# Side-chain swaps in a minibinder against a DUF4258 protein

The starting design is a 65-residue minibinder that lays two helices and their neighbouring loops against a DUF4258 domain-containing protein from Methanobacteriaceae. All structures here are computed, so every effect on binding is a prediction rather than a measurement.

Target sequence: MWENRRDEFVDISEKELEKILVDVRDKEDIILTNHSIKKINERPLQLEWIYNSLIAKFPNYVEKQGLNLFKLHYEHPCKVFKDLIIIIAVGKKIIKVVTTYEQDIGRRG

Starting binder: RSRYFRLRRLDAGMTDAELRRLAREQYRQFVEDDPEAFGGSPEEIREFRREFLGMMLEIFRAEIQ

The binder's first helix meets the target around Gly66, Leu67 and Leu69. Binder Phe30, Phe48, Phe52, Met55 and Ile59 cover a hydrophobic strand surface that includes target Leu69, Ile87, Ala89 and Val98. Around it, binder Asp34 pairs with target Lys71, binder Glu44 and Glu47 with target Lys38, and binder Glu58 with target Lys96.

Every swap is made in the binder, and each variant is compared with the parent sequence, meaning the best design up to that point.

## 1. p.Gln26Leu and p.Gly39Glu

Binder Gln26 hydrogen-bonds to the backbone of target Leu67, and the backbone of binder Gly39 bonds to target Lys39. In the computational screen, the pair is predicted to leave binding about unchanged. Binder Leu26 loses its hydrogen bond while Glu39 gains a salt bridge to target Arg43, changes that may offset each other. Neither swap is kept.

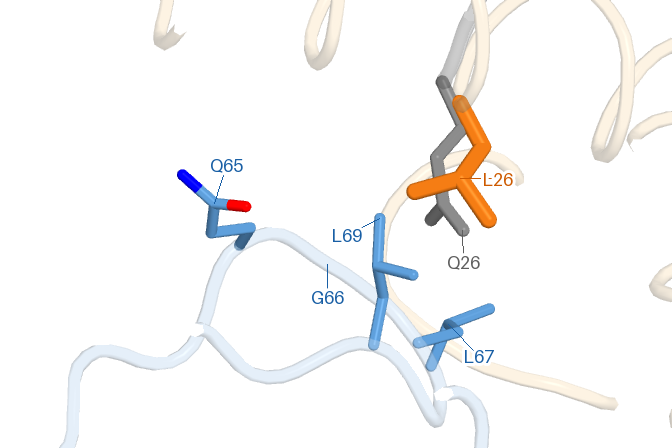
The p.Gln26Leu swap, with the old side chain gray, the new one orange, and target Gln65, Gly66, Leu67 and Leu69 blue. Only one of the repeated predictions is pictured each time, with dashes for its possible hydrogen bonds; the text counts only contacts that most of the models share.

## 2. p.Leu10Met, p.Glu44Phe and p.Glu63Asp

Binder Leu10 touches target Phe9 and Leu67, binder Glu44 pairs with target Lys38, and binder Glu63 hydrogen-bonds to target Asn68. The modelled interaction is much weaker than that of the parent sequence, and the binder cannot be placed reliably. Trading a salt-bridging carboxylate for an aromatic ring may contribute, but no swap is isolated.

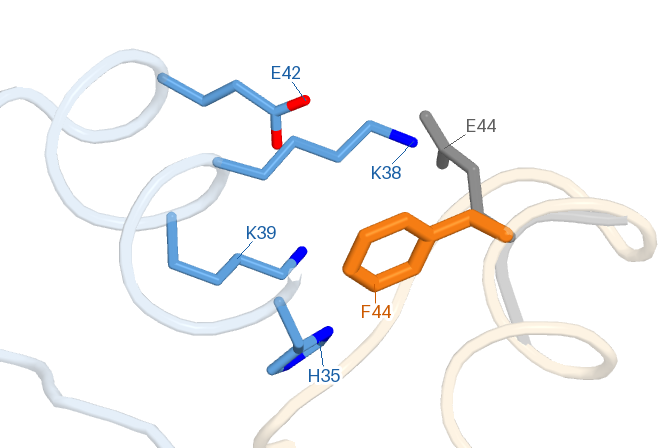
The p.Glu44Phe swap, overlaid on the parent pose, with target His35, Lys38, Lys39 and Glu42.

## 3. p.Ala12Pro and p.Asp34Tyr

Binder Ala12 grazes target Phe9, while binder Asp34 bonds to target Lys71 and Tyr101. This variant is predicted to bind on a par with the parent sequence, which stays. Binder Tyr34 hydrogen-bonds to target Gln65 and lies against target Lys71 and Ile87, suggesting that other contacts can replace the salt bridge.

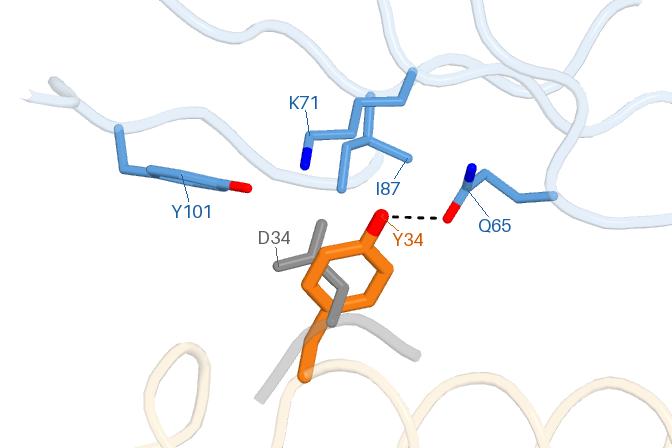
The p.Asp34Tyr swap with target Gln65, Lys71, Ile87 and Tyr101.

## 4. p.Arg8Met, p.Glu51Asp and p.Ile59Val

Binder Arg8 brushes target Leu67, binder Glu51 hydrogen-bonds to the backbone of target Asn34 and His35, and binder Ile59 contacts target Asn68, Ala89 and Gly91. Predicted recognition of the target is poorer. Binder Asp51 loses those bonds, and Val59 retains only target Asn68. Each side chain is a carbon shorter, so insufficient reach is a plausible cause.

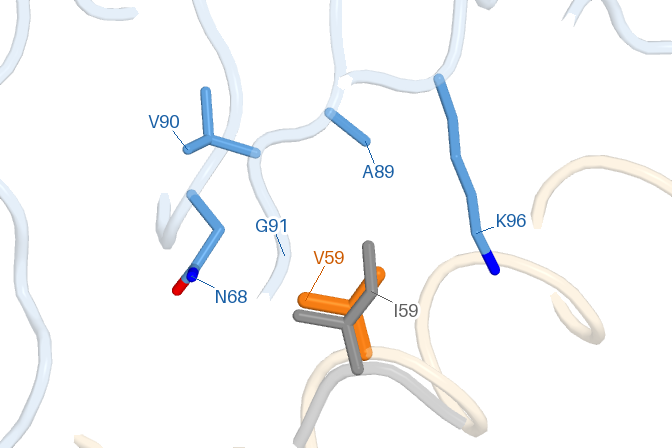
The p.Ile59Val swap with target Asn68, Ala89, Val90, Gly91 and Lys96.

## 5. p.Gln26Asp, p.Ala37Val and p.Glu44Ile

Binder Gln26 bonds to target Leu67, binder Ala37 sits lightly against target residues including Arg43 and Tyr101, and binder Glu44 pairs with target Lys38. After these swaps, computed affinity is far lower, and no dependable arrangement emerges. A charge beside target leucines, a crowded loop or the missing salt bridge could each be responsible.

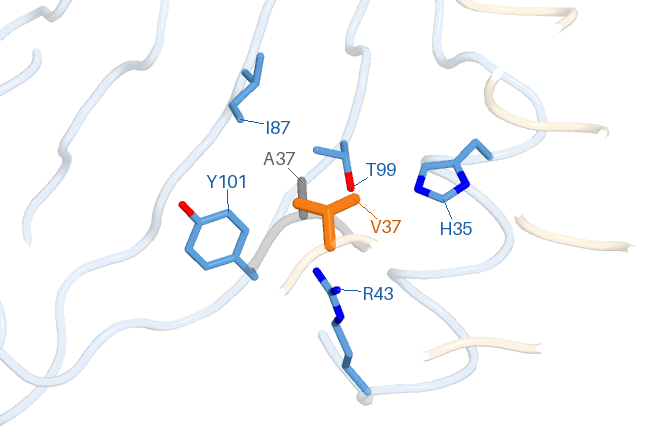
The p.Ala37Val swap, overlaid on the parent pose, with target His35, Arg43, Ile87, Thr99 and Tyr101.

## 6. p.Phe52Met and p.Ile64Phe

In the second helix, binder Phe52 covers target Leu69 and Val98, and binder Ile64 meets target Phe9. With these swaps, predicted binding is far worse and the binder's position is uncertain. Flexible methionine may fill the central hydrophobic patch less well than a flat ring, although added bulk at binder position 64 could also matter.

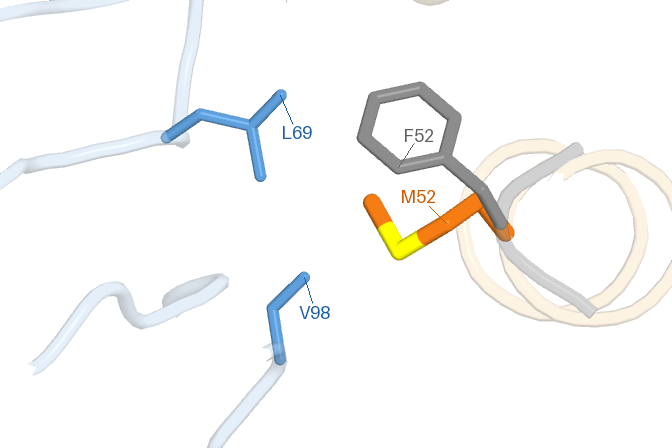
The p.Phe52Met swap with target Leu69 and Val98.

## 7. p.Leu10Lys, p.Gln26Pro and p.Phe60His

Binder Leu10, Gln26 and Phe60 all contact target Leu67. The swaps are predicted to weaken binding greatly, leaving no trustworthy model of the contacts. Proline may disturb the first helix, while lysine and histidine probably offer the target leucine too polar an environment.

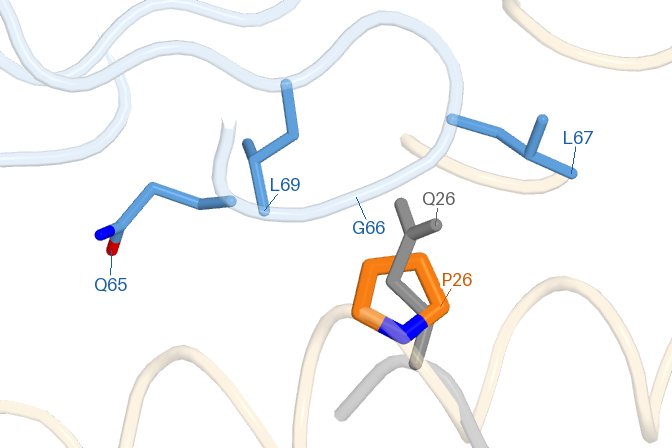
The p.Gln26Pro swap, overlaid on the parent pose, with target Gln65, Gly66, Leu67 and Leu69.

## 8. p.Gln26Tyr and p.Glu44Lys

Binder Gln26 bonds to the backbone of target Leu67, and binder Glu44 lies near target Lys38 and Glu42. The modelled interaction loses much of its strength, and the docking geometry is unresolved. Tyrosine may be too bulky here, and the new lysine could repel target Lys38 despite complementing target Glu42.

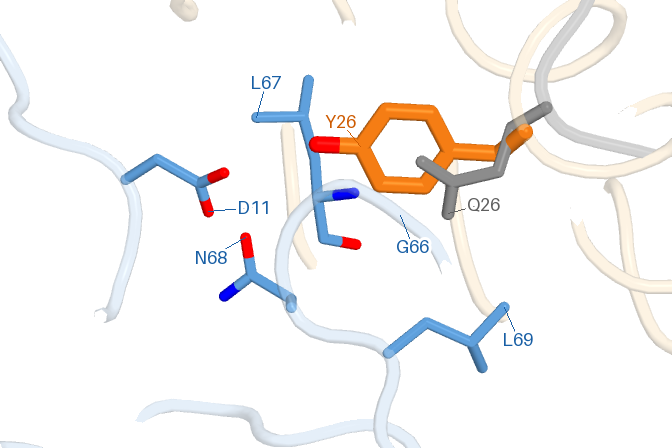
The p.Gln26Tyr swap, overlaid on the parent pose, with target Asp11, Gly66, Leu67, Asn68 and Leu69.

## 9. p.Ser2Asn and p.Ile64Leu

Binder Ser2 has no lasting partner, whereas binder Ile64 touches target Phe9. Binding is expected to roughly match the parent sequence, which is retained. Neither new side chain holds a contact, but binder Glu63 now meets target Phe9, so the isoleucine appears replaceable.

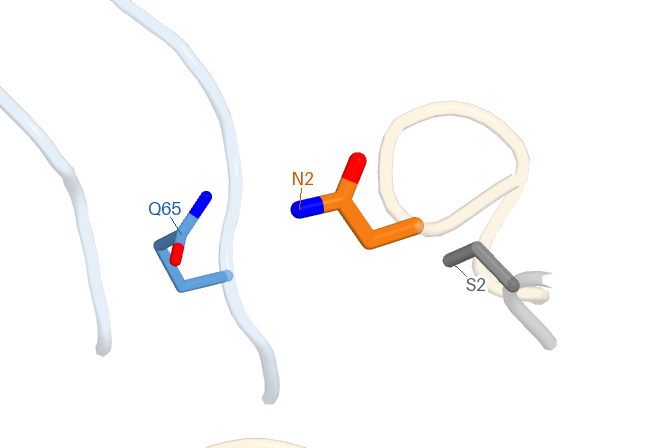
The p.Ser2Asn swap with target Gln65.

## 10. p.Arg9Pro and p.Phe30Leu

Binder Arg9 skims target Phe9 and Val10, and binder Phe30 rests on target Leu69 and Ile87. Predicted recognition is better, and this variant becomes the parent sequence. Binder Leu30 keeps only target Ile87, which binder Phe38 now also reaches, while binder Ala37 engages target Arg43 and Tyr101. The smaller leucine may let the following loop settle, though proline could also help by stiffening its own loop.

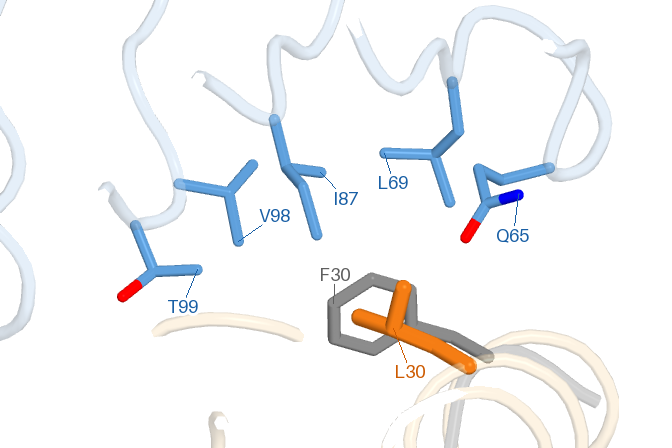
The p.Phe30Leu swap with target Gln65, Leu69, Ile87, Val98 and Thr99.

## 11. p.Leu30Phe, p.Glu36Tyr and p.Phe38Arg

Binder Leu30 contacts target Ile87, binder Glu36 grazes target Arg43, and binder Phe38 covers target Ile87 and Thr99. After the swaps, computed affinity is about the same, and none is kept. Binder Arg38 finds no stable partner, but Phe30 regains target Leu69 and binder Tyr36 meets target Tyr101, perhaps compensating.

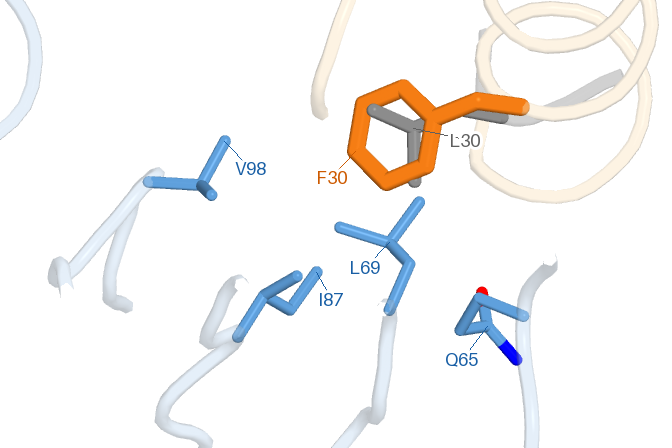
The p.Leu30Phe swap with target Gln65, Leu69, Ile87 and Val98.

## 12. p.Phe5Leu, p.Glu44Tyr and p.Glu51Met

Binder Phe5 makes no persistent contact, binder Glu44 pairs with target Lys38, and binder Glu51 bonds to target Asn34 and His35. With these swaps, predicted binding is worse. The binder docks differently, bringing Tyr44 to target Phe9, Val10 and Asp11, and its Met51 to target Gly66 and Leu67. The two glutamates may therefore help set its orientation.

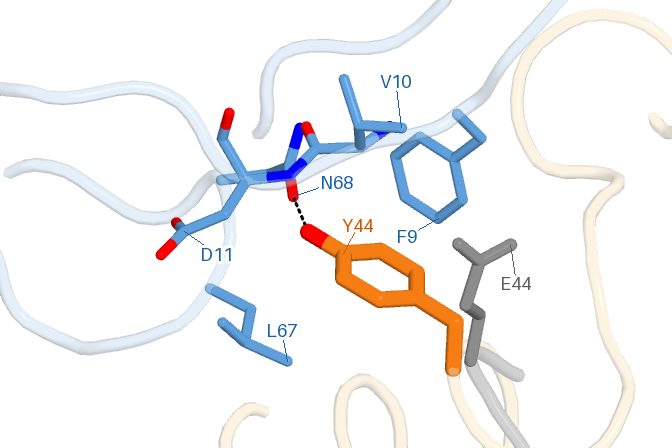
The p.Glu44Tyr swap, with the old binder overlaid on the new pose, beside target Phe9, Val10, Asp11, Leu67 and Asn68.

## 13. p.Phe5Ile, p.Leu10Trp and p.Asp11Asn

Binder Phe5 lacks a regular partner, binder Leu10 touches target Phe9 and Leu67, and binder Asp11 brushes target Phe9. The screen predicts weaker binding. Binder Trp10 keeps target Leu67 but exchanges target Phe9 for Val10, and the binder shifts, possibly to accommodate the larger ring.

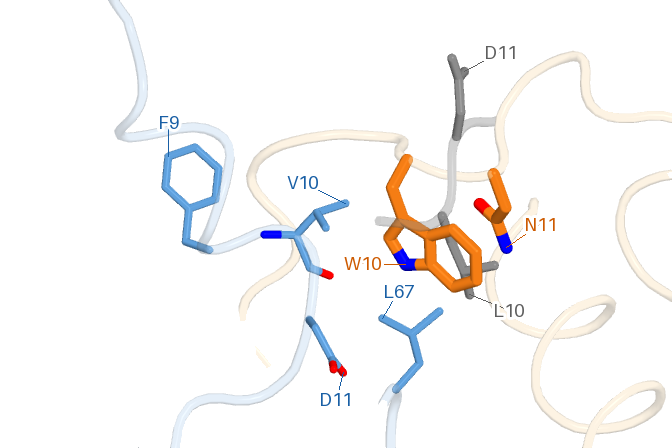
The p.Leu10Trp and p.Asp11Asn swaps with target Phe9, Val10, Asp11 and Leu67.

## 14. p.Gln26Asn and p.Ala62Glu

Binder Gln26 bonds to the backbone of target Leu67, and binder Ala62 touches target Lys92. The modelled interaction keeps roughly the strength of the parent sequence, which stays. Binder Asn26 preserves the hydrogen bond, suggesting that a shorter amide suffices, while Glu62 forms no salt bridge with target Lys92.

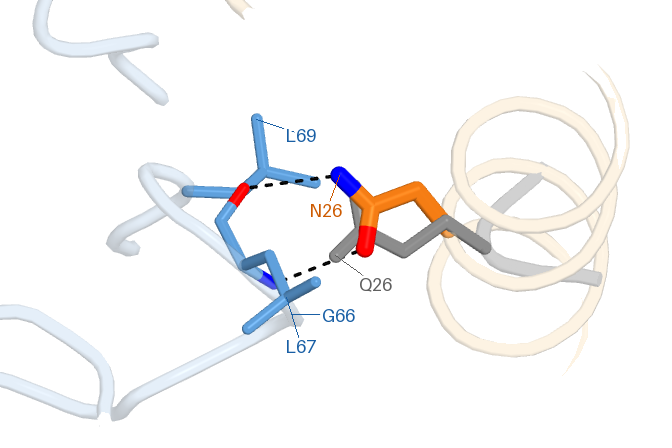
The p.Gln26Asn swap with target Gly66, Leu67 and Leu69.

## 15. p.Phe38Ser, p.Phe60Ala and p.Glu63Pro

Binder Phe38 covers target Ile87 and Thr99, binder Phe60 meets target Leu67, and binder Glu63 bonds to target Asn68. This variant is expected to bind more loosely than the parent sequence. Those contacts disappear and the binder moves. Reduced hydrophobic burial is a likely cause, and proline may also fray the second helix.

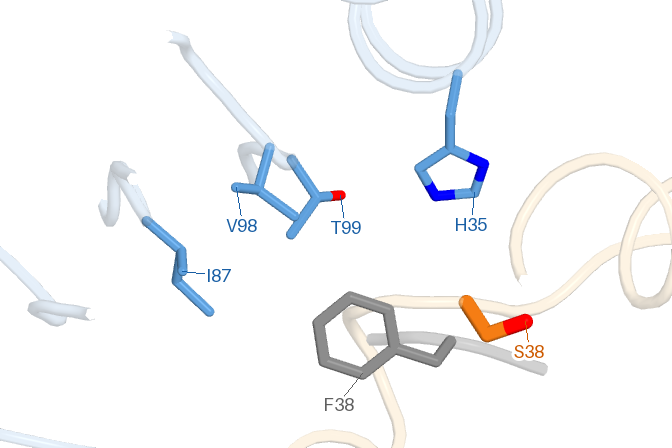
The p.Phe38Ser swap with target His35, Ile87, Val98 and Thr99.

## 16. p.Asp11Glu, p.Gln26Asn and p.Asp34Asn

Binder Asp11 grazes target Phe9, binder Gln26 bonds to target Leu67, and binder Asp34 engages target Lys71 and Tyr101. Predicted recognition is better, and all three swaps enter the parent sequence. Binder Asn34 hydrogen-bonds to target Gln65 and Lys71, binder Asn26 keeps its bond, and binder Leu30 gains target Gln65. Closer engagement of that glutamine may outweigh placing binder Glu11 near like-charged target Glu8, but no single swap can be credited.

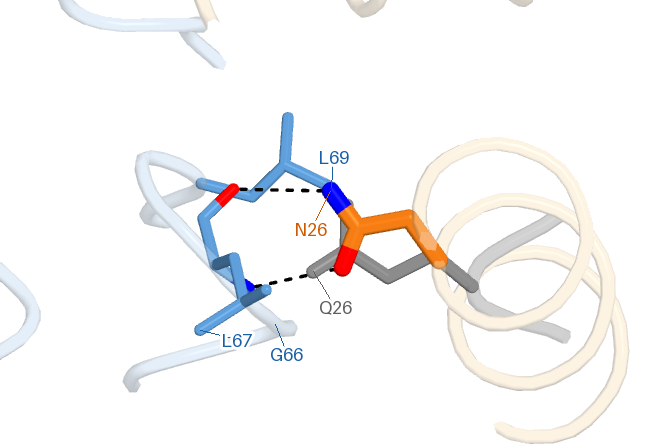
The p.Gln26Asn swap beside target Gly66, Leu67 and Leu69.

## 17. p.Glu51Lys, p.Phe52Leu and p.Ala62Gln

Binder Glu51 bonds to target Asn34 and His35, binder Phe52 covers target Leu69 and Val98, and the backbone of binder Ala62 bonds to target Lys92. After these swaps, computed affinity is far lower. Binder Gln62 keeps its bond, but Lys51 loses the glutamate's bonds and Leu52 misses target Leu69. Both losses plausibly matter, since a lysine side chain cannot accept bonds from backbone amides and leucine spans less surface.

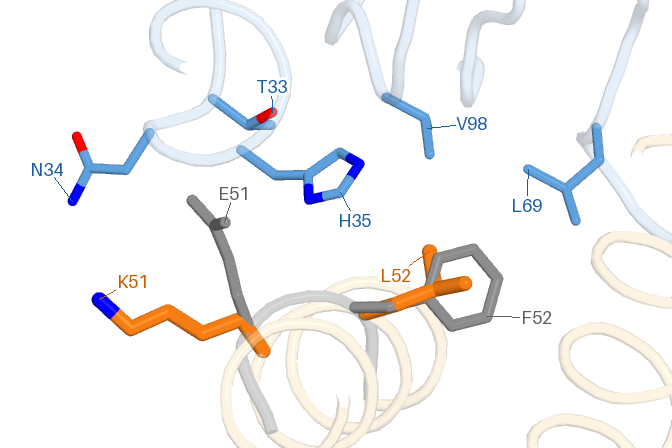
The p.Glu51Lys and p.Phe52Leu swaps with target Thr33, Asn34, His35, Leu69 and Val98.

## 18. p.Ser2Pro and p.Glu63Ala

Binder Ser2 has no consistent contact, and binder Glu63 hydrogen-bonds to target Asn68. With these swaps, predicted binding is essentially unaffected, and neither is adopted. Neither new residue engages the target, which suggests that this peripheral hydrogen bond is dispensable.

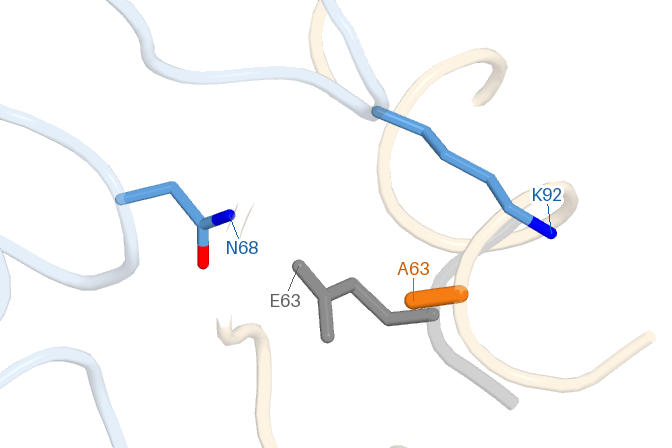
The p.Glu63Ala swap with target Asn68 and Lys92.

## The final design and what the predictions favor

The best design overall is variant 16, which carries p.Arg9Pro, p.Asp11Glu, p.Gln26Asn, p.Phe30Leu and p.Asp34Asn. It is predicted to bind better than the starting design, and its interface is modelled with confidence.

Final binder: RSRYFRLRPLEAGMTDAELRRLARENYRQLVEDNPEAFGGSPEEIREFRREFLGMMLEIFRAEIQ

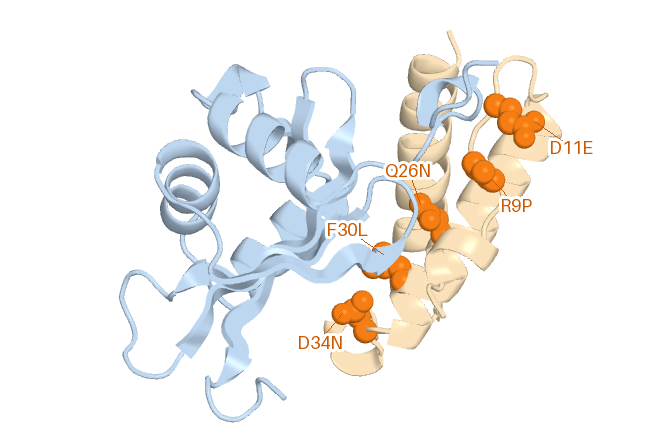
The final complex, with the target pale blue, the binder pale orange and side chains that differ from the start as orange spheres.

The predictions favor a hydrophobic centre, with binder Leu30, Phe38, Phe48, Phe52, Met55 and Ile59 covering target Leu69, Ile87, Ala89 and Val98, and binder Leu22 and Phe60 against target Leu67. Around it, they favor glutamate at binder position 51 to reach the backbone of target Asn34 and His35, and small amides at binder positions 26 and 34 for the target's Leu67 backbone, Gln65 and Lys71. Leucine at binder position 26 and tyrosine at 34 appear tolerated, as do some changes at 2 and 62 through 64.

Because swaps always come in groups, the cautions are inferences. The predictions argue against replacing binder Glu51 or Phe52, placing aspartate, proline or tyrosine at 26, replacing Leu10, or removing the rings at 38 and 60 together. Every variant that replaces binder Glu44 is also predicted to bind worse, although the final model lacks its salt bridge, so contacts do not fully explain that preference.